Designing a minibinder against a peptidase

Target peptidase sequence: MAVEDRTSTVEGAAEGTATETLAAAESTEALAVRYSVAPGVRLKVRSGPGTQYQLIKVLPLGARVPINCQKPGEWVTGTYGTTNIWDNIANGQYVSDAYVNTGSDGYVAPRCA

Starting minibinder sequence: GSREVEEAIRETQREIRRAMREGEKSENRILDEAVDAFEAALRRRGVSEEELRKFEEFYRRAMRVMRRTMRELRERRRQ

Predicted starting complex, target first:
């Protein structure tokens, strides 16, 4: 058995971590419909549909985001024009649609509640 | 690299201190503008877009420093 594998090295941690991480990543990616953020833009993520809401984080260049729902908020002028549409990309996380390449000036997802 | 990020952070901290002293803007607006200033400062220092893409950590670190700076200044104002 070519095999004196590294049993103690491989046993608990590697098995559990590798299997769980791999499955989760593949499932999530395959189900998501995602839109690209405008080239060269580090898009700010807010806790609500406007710049008066807390700045949560800044997305990296080349980010792609889902749009769970959309709602009106503060007017923003960005790469794709001027709009008051804000996109929910995760629970409590909003970005201005002015920087999201949906191919449309209007709503492409359900209105948020 | 790292030197450019640290210098950009210090530049941004100076801008935050100035804006907080002036008292004309909300803290959220100051933070928002500080993030823009940080990005501009990195670009002026020659940090490439490809390098920036790989180091999302820079923004996370910078925002933590900015928030801490603003918190400390707010505490002083209460005195």

All structures, contacts and outcomes described here are model predictions, and none comes from an experiment.

1. Q: What does Y59M, in the binder's third helix, do to the complex? A: It is predicted to destabilize it. Y59 lies against target R42 and hydrogen-bonds to it, whereas the methionine variant cannot be placed reliably on the target. A flat aromatic ring may suit arginine better than a flexible chain does.

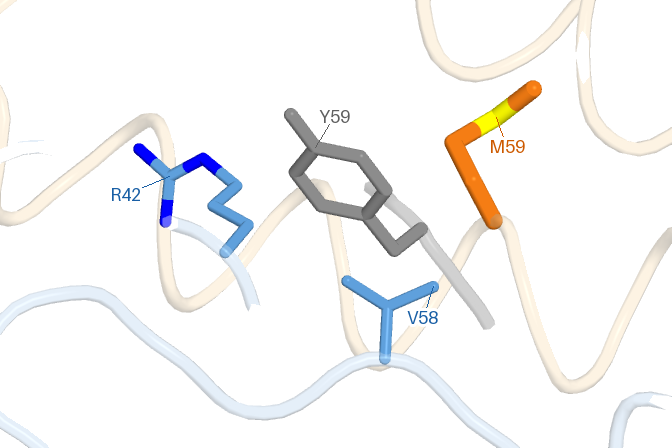
Y59M on the earlier design's pose near target R42 and V58, with the old side chain gray, the new one orange and target residues blue. Dashes in these pictures mark polar contacts in a single prediction; the text counts only contacts that most of the models share.

2. Q: How do E56F and M63V, both in helix 3, fare together? A: Predicted binding is reduced. In the parent sequence, E56 rests against target P60, and M63 against target L55 and K57. The variant's binding position is uncertain, and the cost could come from losing the acid, shortening residue 63, or both.

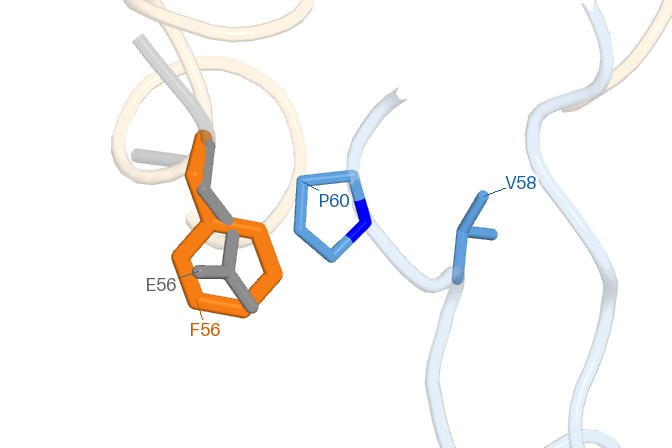
E56F overlaid on the earlier pose, beside target V58 and P60.

3. Q: What happens with M63F in helix 3? A: This mutation is predicted to stabilize the complex. Phenylalanine keeps methionine's contacts with target L55 and K57 and also reaches I56, although binder R67 loses its hydrogen bond to the L55 backbone. The broad ring probably covers this largely nonpolar stretch of the target more fully. M63F joins the parent sequence.

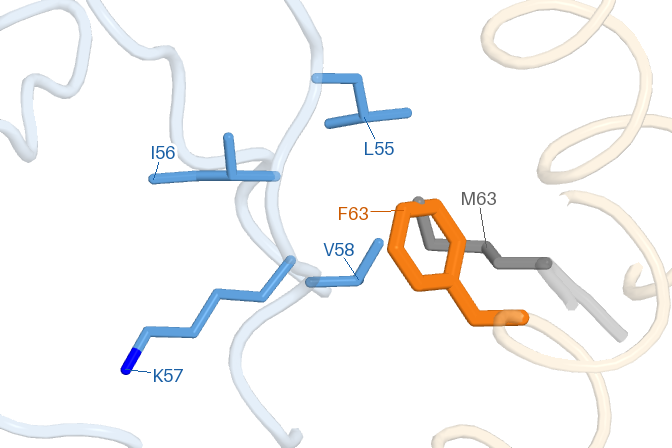
M63F with target L55, I56, K57 and V58.

4. Q: What follows from pairing D36E in helix 2 with L52Q in helix 3? A: Predicted binding is reduced. E36 retains the salt bridge to target K44, and Q52 hydrogen-bonds to target R42, which L52 does through its backbone. The binder shifts, however, so similar interactions may come with a poorer fit. Neither mutation can be singled out.

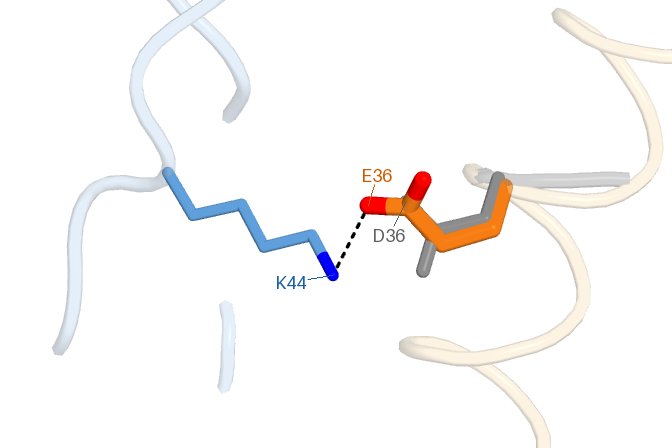
D36E beside target K44, with the old binder overlaid on the new pose.

5. Q: And if the same positions become D36N and L52A? A: The pair is predicted to destabilize the complex greatly, and the model finds no dependable placement. Neutral asparagine cannot form D36's salt bridge with target K44. Alanine keeps a backbone that could bond to target R42, but removes bulk that may hold it in position. Either change could matter.

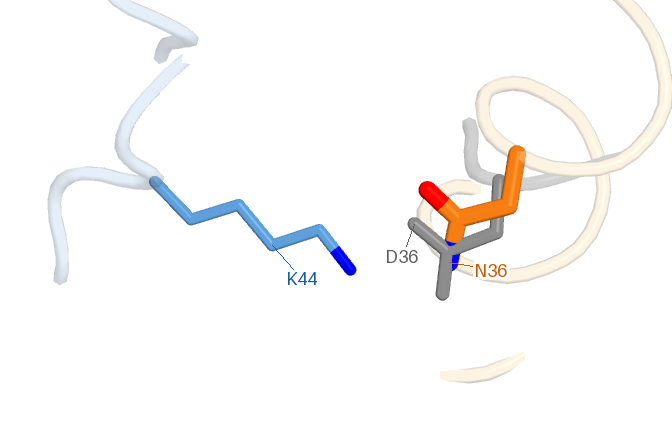
D36N overlaid on the earlier pose, next to target K44.

6. Q: How does the binder respond to N28E in helix 2? A: Predicted binding is sharply reduced. N28 hydrogen-bonds to the backbone of target T51, Y53 and L55 and leans on Q54, while the variant has no well-defined position. Asparagine's amide both donates and accepts hydrogen bonds. Glutamate is longer and normally only accepts, which likely mismatches this target loop.

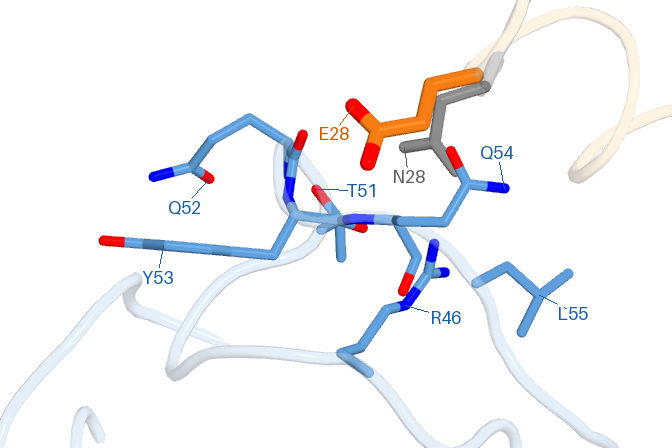
N28E on the earlier pose, with target R46 and the stretch from T51 to L55.

7. Q: What is the effect of E39D in helix 2 with V47F in the following loop? A: Together they are predicted to stabilize the complex greatly. E39's salt bridge to target R42 disappears, and neither D39 nor either residue at 47 touches the target consistently. The contacts therefore do not explain the gain, which might arise within the binder's own fold. Both mutations are carried forward.

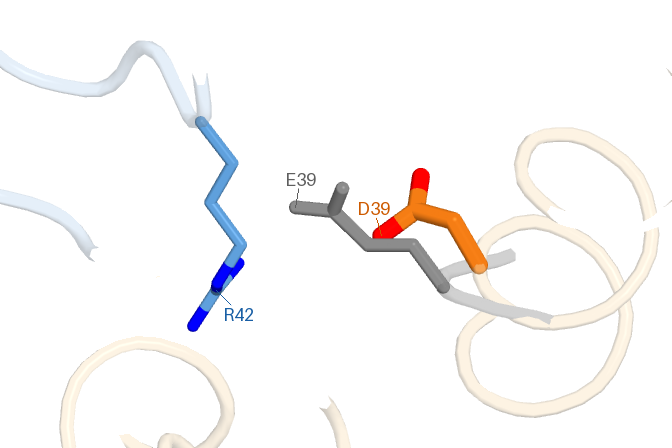
E39D near target R42.

8. Q: How do the helix 3 mutations R53K and E56S compare with the parent sequence? A: Predicted binding is much reduced. K53 still meets target L61, as R53 does. E56, however, forms a salt bridge with target R42, lies against P60 and L61, and hydrogen-bonds to the L61 backbone, whereas the small serine only grazes R42 and P60. The binder also shifts, and its F63 loses a contact with target V58. Lost charge and reach at 56 are the likelier cause, though R53K may contribute.

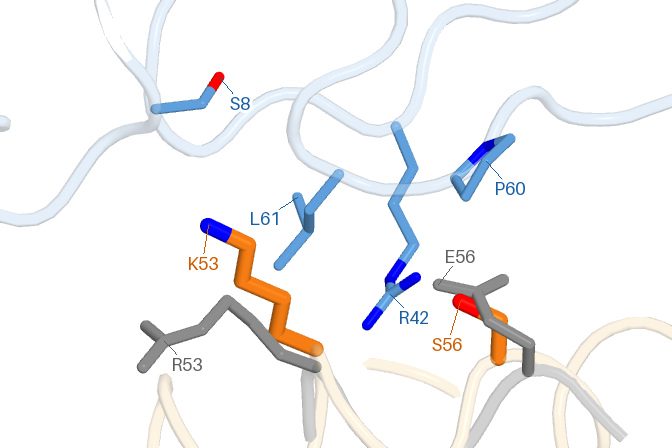
E56S and R53K with target S8, R42, P60 and L61, the old binder overlaid on the new pose.

9. Q: What comes of Y59L with R67Q, further along helix 3? A: A large destabilization is predicted, with no trustworthy arrangement of the complex. In the parent sequence Y59 rests on target R42, while R67 only brushes target I56. That makes the lost ring the stronger suspect, but the pairing leaves the question open.

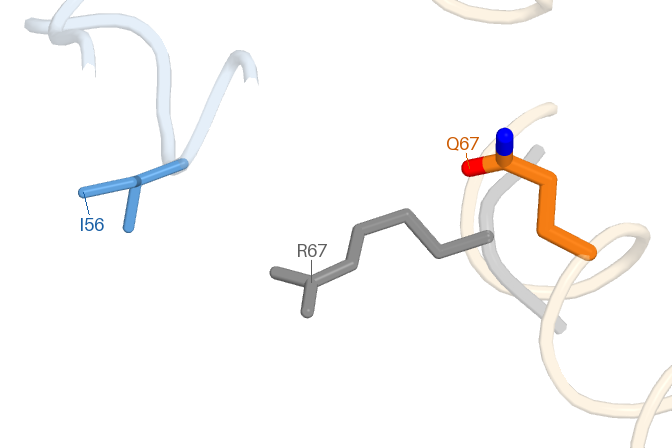
R67Q overlaid on the earlier pose, beside target I56.

10. Q: What happens when E24K, in the loop before helix 2, accompanies R60D in helix 3? A: Predicted binding is improved. Neither position holds a lasting contact with the target before or after, so direct interactions give no explanation. These opposite charge reversals leave the net charge unchanged, but may distribute it more favorably. Both enter the parent sequence.

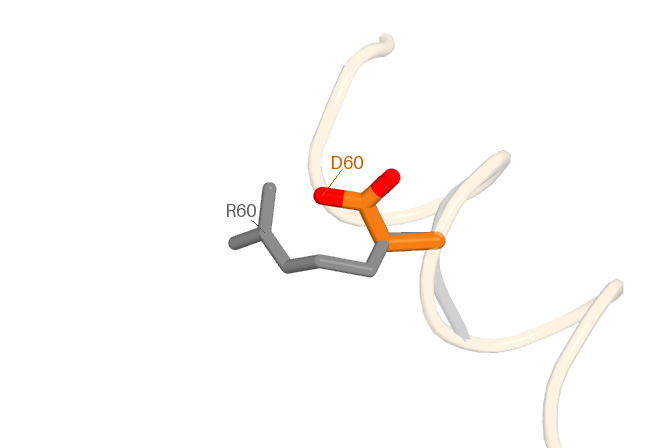
R60D with the old binder overlaid on the new pose and no target residue close enough to draw.

11. Q: How do L52M and Y59L, both in helix 3, perform? A: They are predicted to destabilize the complex markedly. L52's backbone hydrogen bond to target R42 gives way to glancing contacts of M52 with R42 and L61, and binder E56 loses its bond to the L61 backbone. L59 still touches R42, and binder D39 gains a salt bridge to it, but this rearrangement apparently does not compensate.

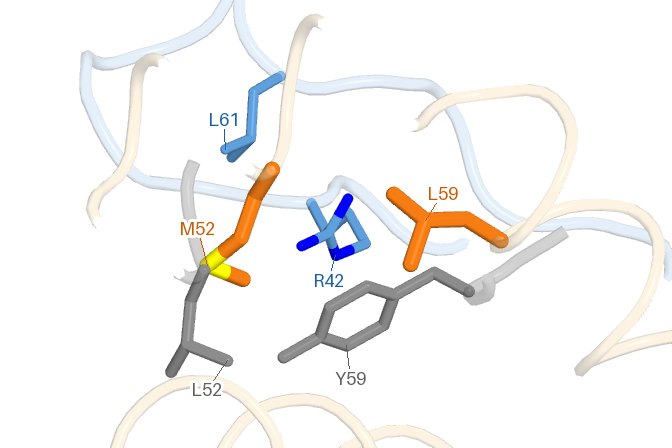
Y59L and L52M with target R42 and L61.

12. Q: What if Y59L is combined with L31I in helix 2? A: Predicted binding is greatly reduced. L31 sits against target L55, a contact that isoleucine, branched closer to the backbone, does not maintain. Binder N28 also leaves target Q54. Around target R42, L59 stays in contact and D39 gains a salt bridge, but L52's backbone bond and E56's salt bridge are lost. Either mutation could be responsible.

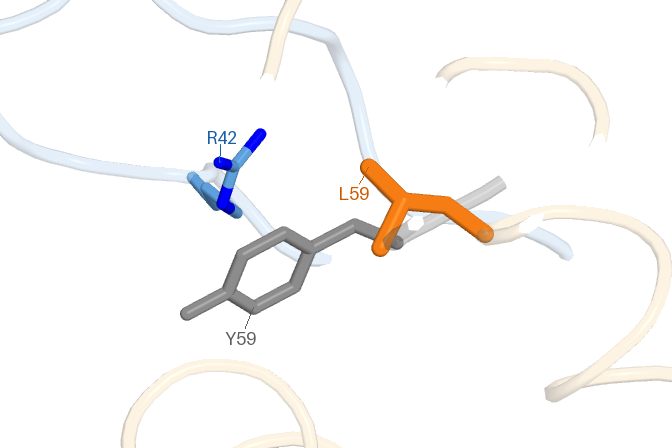
Y59L beside target R42.

13. Q: What is the result of R53K with Y59I in helix 3? A: The complex is predicted to be far less stable. K53 keeps the contact with target L61, and I59 the one with target R42. Binder D39 again pairs with R42, while L52 loses its backbone bond to R42 and N28 its bond to the backbone of target Q52. These replacements seem to preserve local contact while disturbing the wider fit.

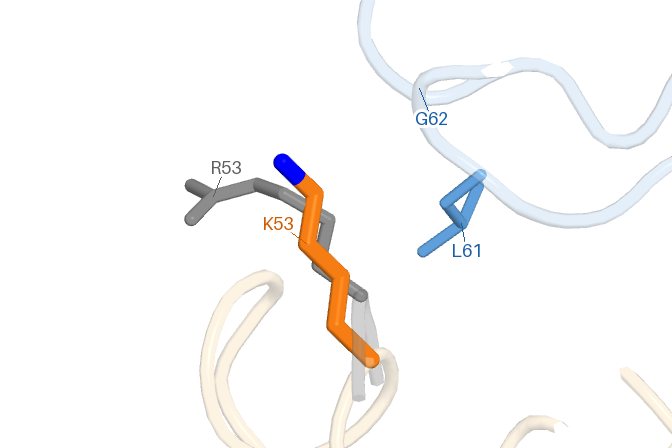
R53K near target L61 and G62, with the old binder overlaid on the new pose.

14. Q: How do D32N in helix 2 and E56N in helix 3 change things? A: Predicted binding is strongly reduced. D32's salt bridges with target K44 and R46 become a hydrogen bond to R46 and a contact with L55. N56 still touches target P60 and bonds to the L61 backbone, but its link to R42 is now an ordinary hydrogen bond, and it no longer rests against L61. Neutral amides appear to be poor substitutes for acids on this positively charged surface, though their separate costs are unknown.

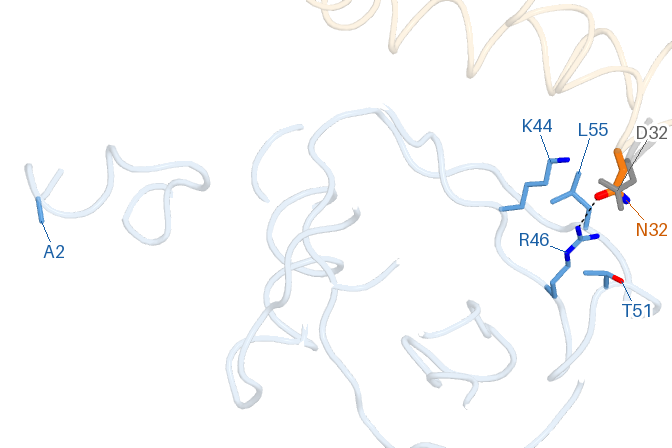
D32N among target A2, K44, R46, T51 and L55.

15. Q: What does Y59L do alongside E4L in helix 1? A: The variant is predicted to destabilize the complex substantially. Residue 4 has no persistent target contact in either form. L59 touches target R42, which gains a salt bridge to binder D39 and loses its bond to the backbone of binder L52. This points toward position 59, without excluding an indirect effect of E4L.

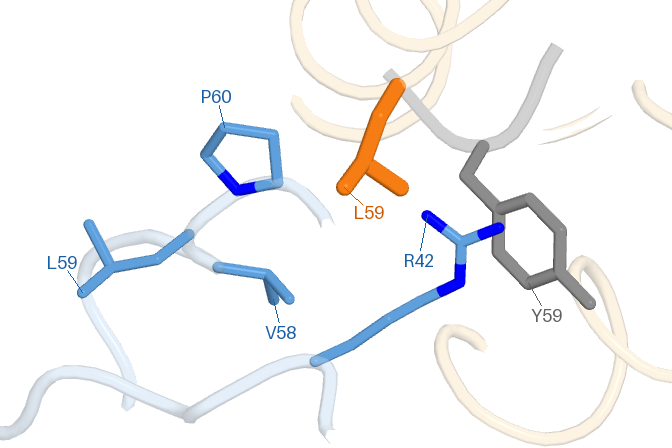
Y59L with target R42, V58, L59 and P60.

16. Q: How does N28H in helix 2 fare with E49F in helix 3? A: Predicted binding is much reduced, and the binder's placement becomes unreliable. E49 has no regular contact with the target, whereas N28 bonds to the backbone of target T51, Q52, Y53 and L55. Histidine's ring, like glutamate earlier, probably cannot reproduce the small amide's geometry, although E49F may add to the loss.

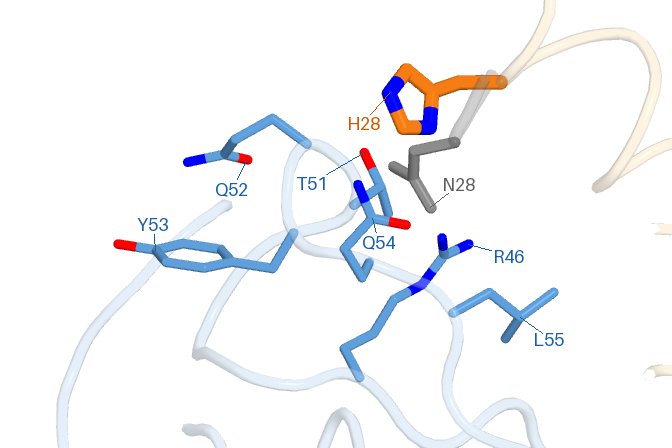
N28H with target R46 and the stretch from T51 to L55.

17. Q: What does Y59L do on its own? A: It is predicted to destabilize the complex greatly. Leucine still touches target R42, and binder D39 gains its salt bridge, but E56 loses both its salt bridge to R42 and its bond to the backbone of target L61. Tyrosine's ring may hold R42 in a position that suits the neighboring binder residues. This mutation alone could account for the earlier losses in variants carrying it.

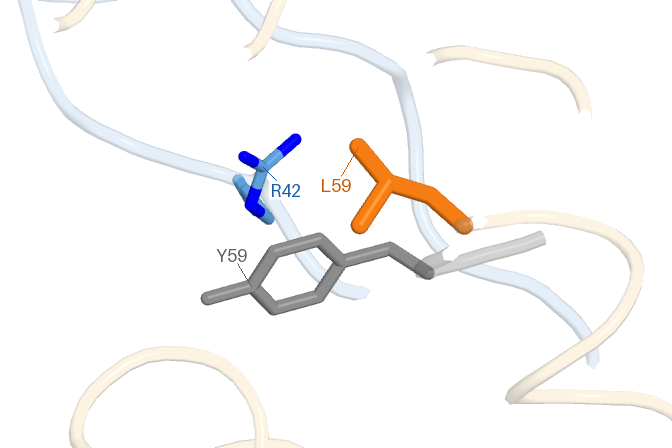
Y59L next to target R42.

18. Q: What is the effect of E50K, near the start of helix 3? A: Predicted binding is reduced. Neither side chain engages the target consistently, so the contacts offer no reason. Added positive charge may be unfavorable toward a site rich in arginine and lysine, or it may unsettle the helix.

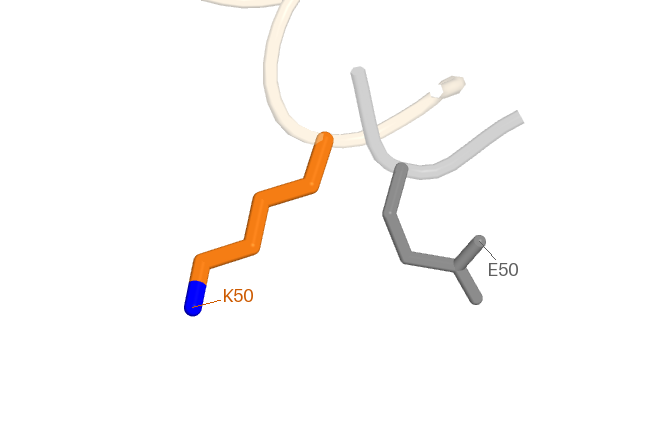
E50K, with no target residue near enough to draw.

19. Q: What happens with D32Y in helix 2 and F55L in helix 3? A: A large destabilization is predicted, and the model cannot settle on a bound position. Bulky, neutral tyrosine cannot make D32's salt bridges with target K44 and R46. F55 only skims target R42, though it could support the binder's fold. The lost acid is a plausible cause, but is not tested alone.

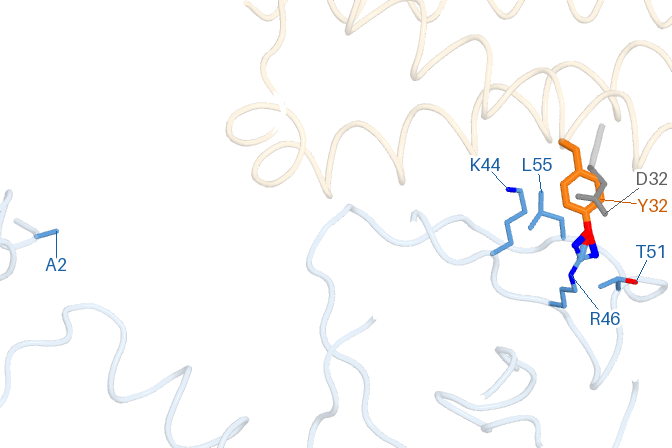
D32Y among target A2, K44, R46, T51 and L55.

The best design overall is variant 10, which carries E24K, E39D, V47F, R60D and M63F. Its predicted binding is greatly improved over the starting design, and its interface is modelled with confidence.

Final minibinder sequence: GSREVEEAIRETQREIRRAMREGKKSENRILDEAVDAFDAALRRRGFSEEELRKFEEFYDRAFRVMRRTMRELRERRRQ

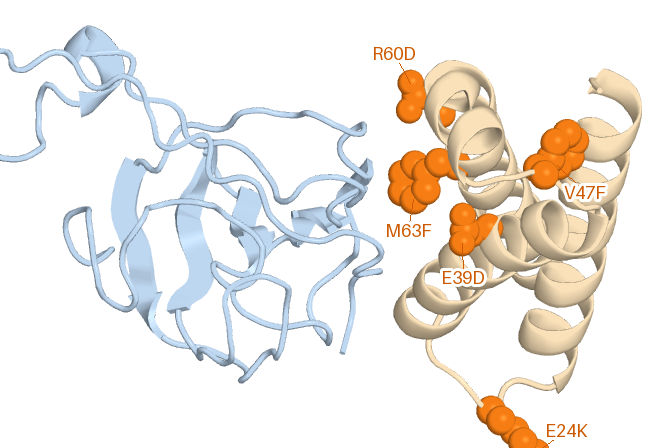
The whole final complex, with the target pale blue, the binder pale orange and the side chains that differ from the start as orange spheres.

Against this target, the predictions favor a binder whose second and third helices match basic residues with acids and cover the nonpolar surface beside them. On helix 2, they favor the small amide of N28 against the backbone of the target's T51 to L55 loop, D32 facing target K44 and R46, and D36 facing K44. Nonpolar L31 covers target L55, and V35 meets target K44 and V58.

On helix 3, they favor an aromatic Y59 against target R42, a long acidic E56 reaching R42, P60 and L61, and a broad F63 across target L55 to V58. Binder L52 bonds through its backbone to R42, R53 rests on target L61, and R67 bonds to the backbone of target I56. The pairs E39D with V47F and E24K with R60D are also favored, although none of these residues makes a lasting target contact.

The predictions argue most directly against glutamate at binder position 28, methionine or leucine at 59, and lysine at 50. Neutralizing D32, D36 or E56 also looks unfavorable, though that evidence comes only from paired mutations. A new salt bridge between binder D39 and target R42 is not worth giving up Y59, as predicted binding falls sharply each time that trade appears.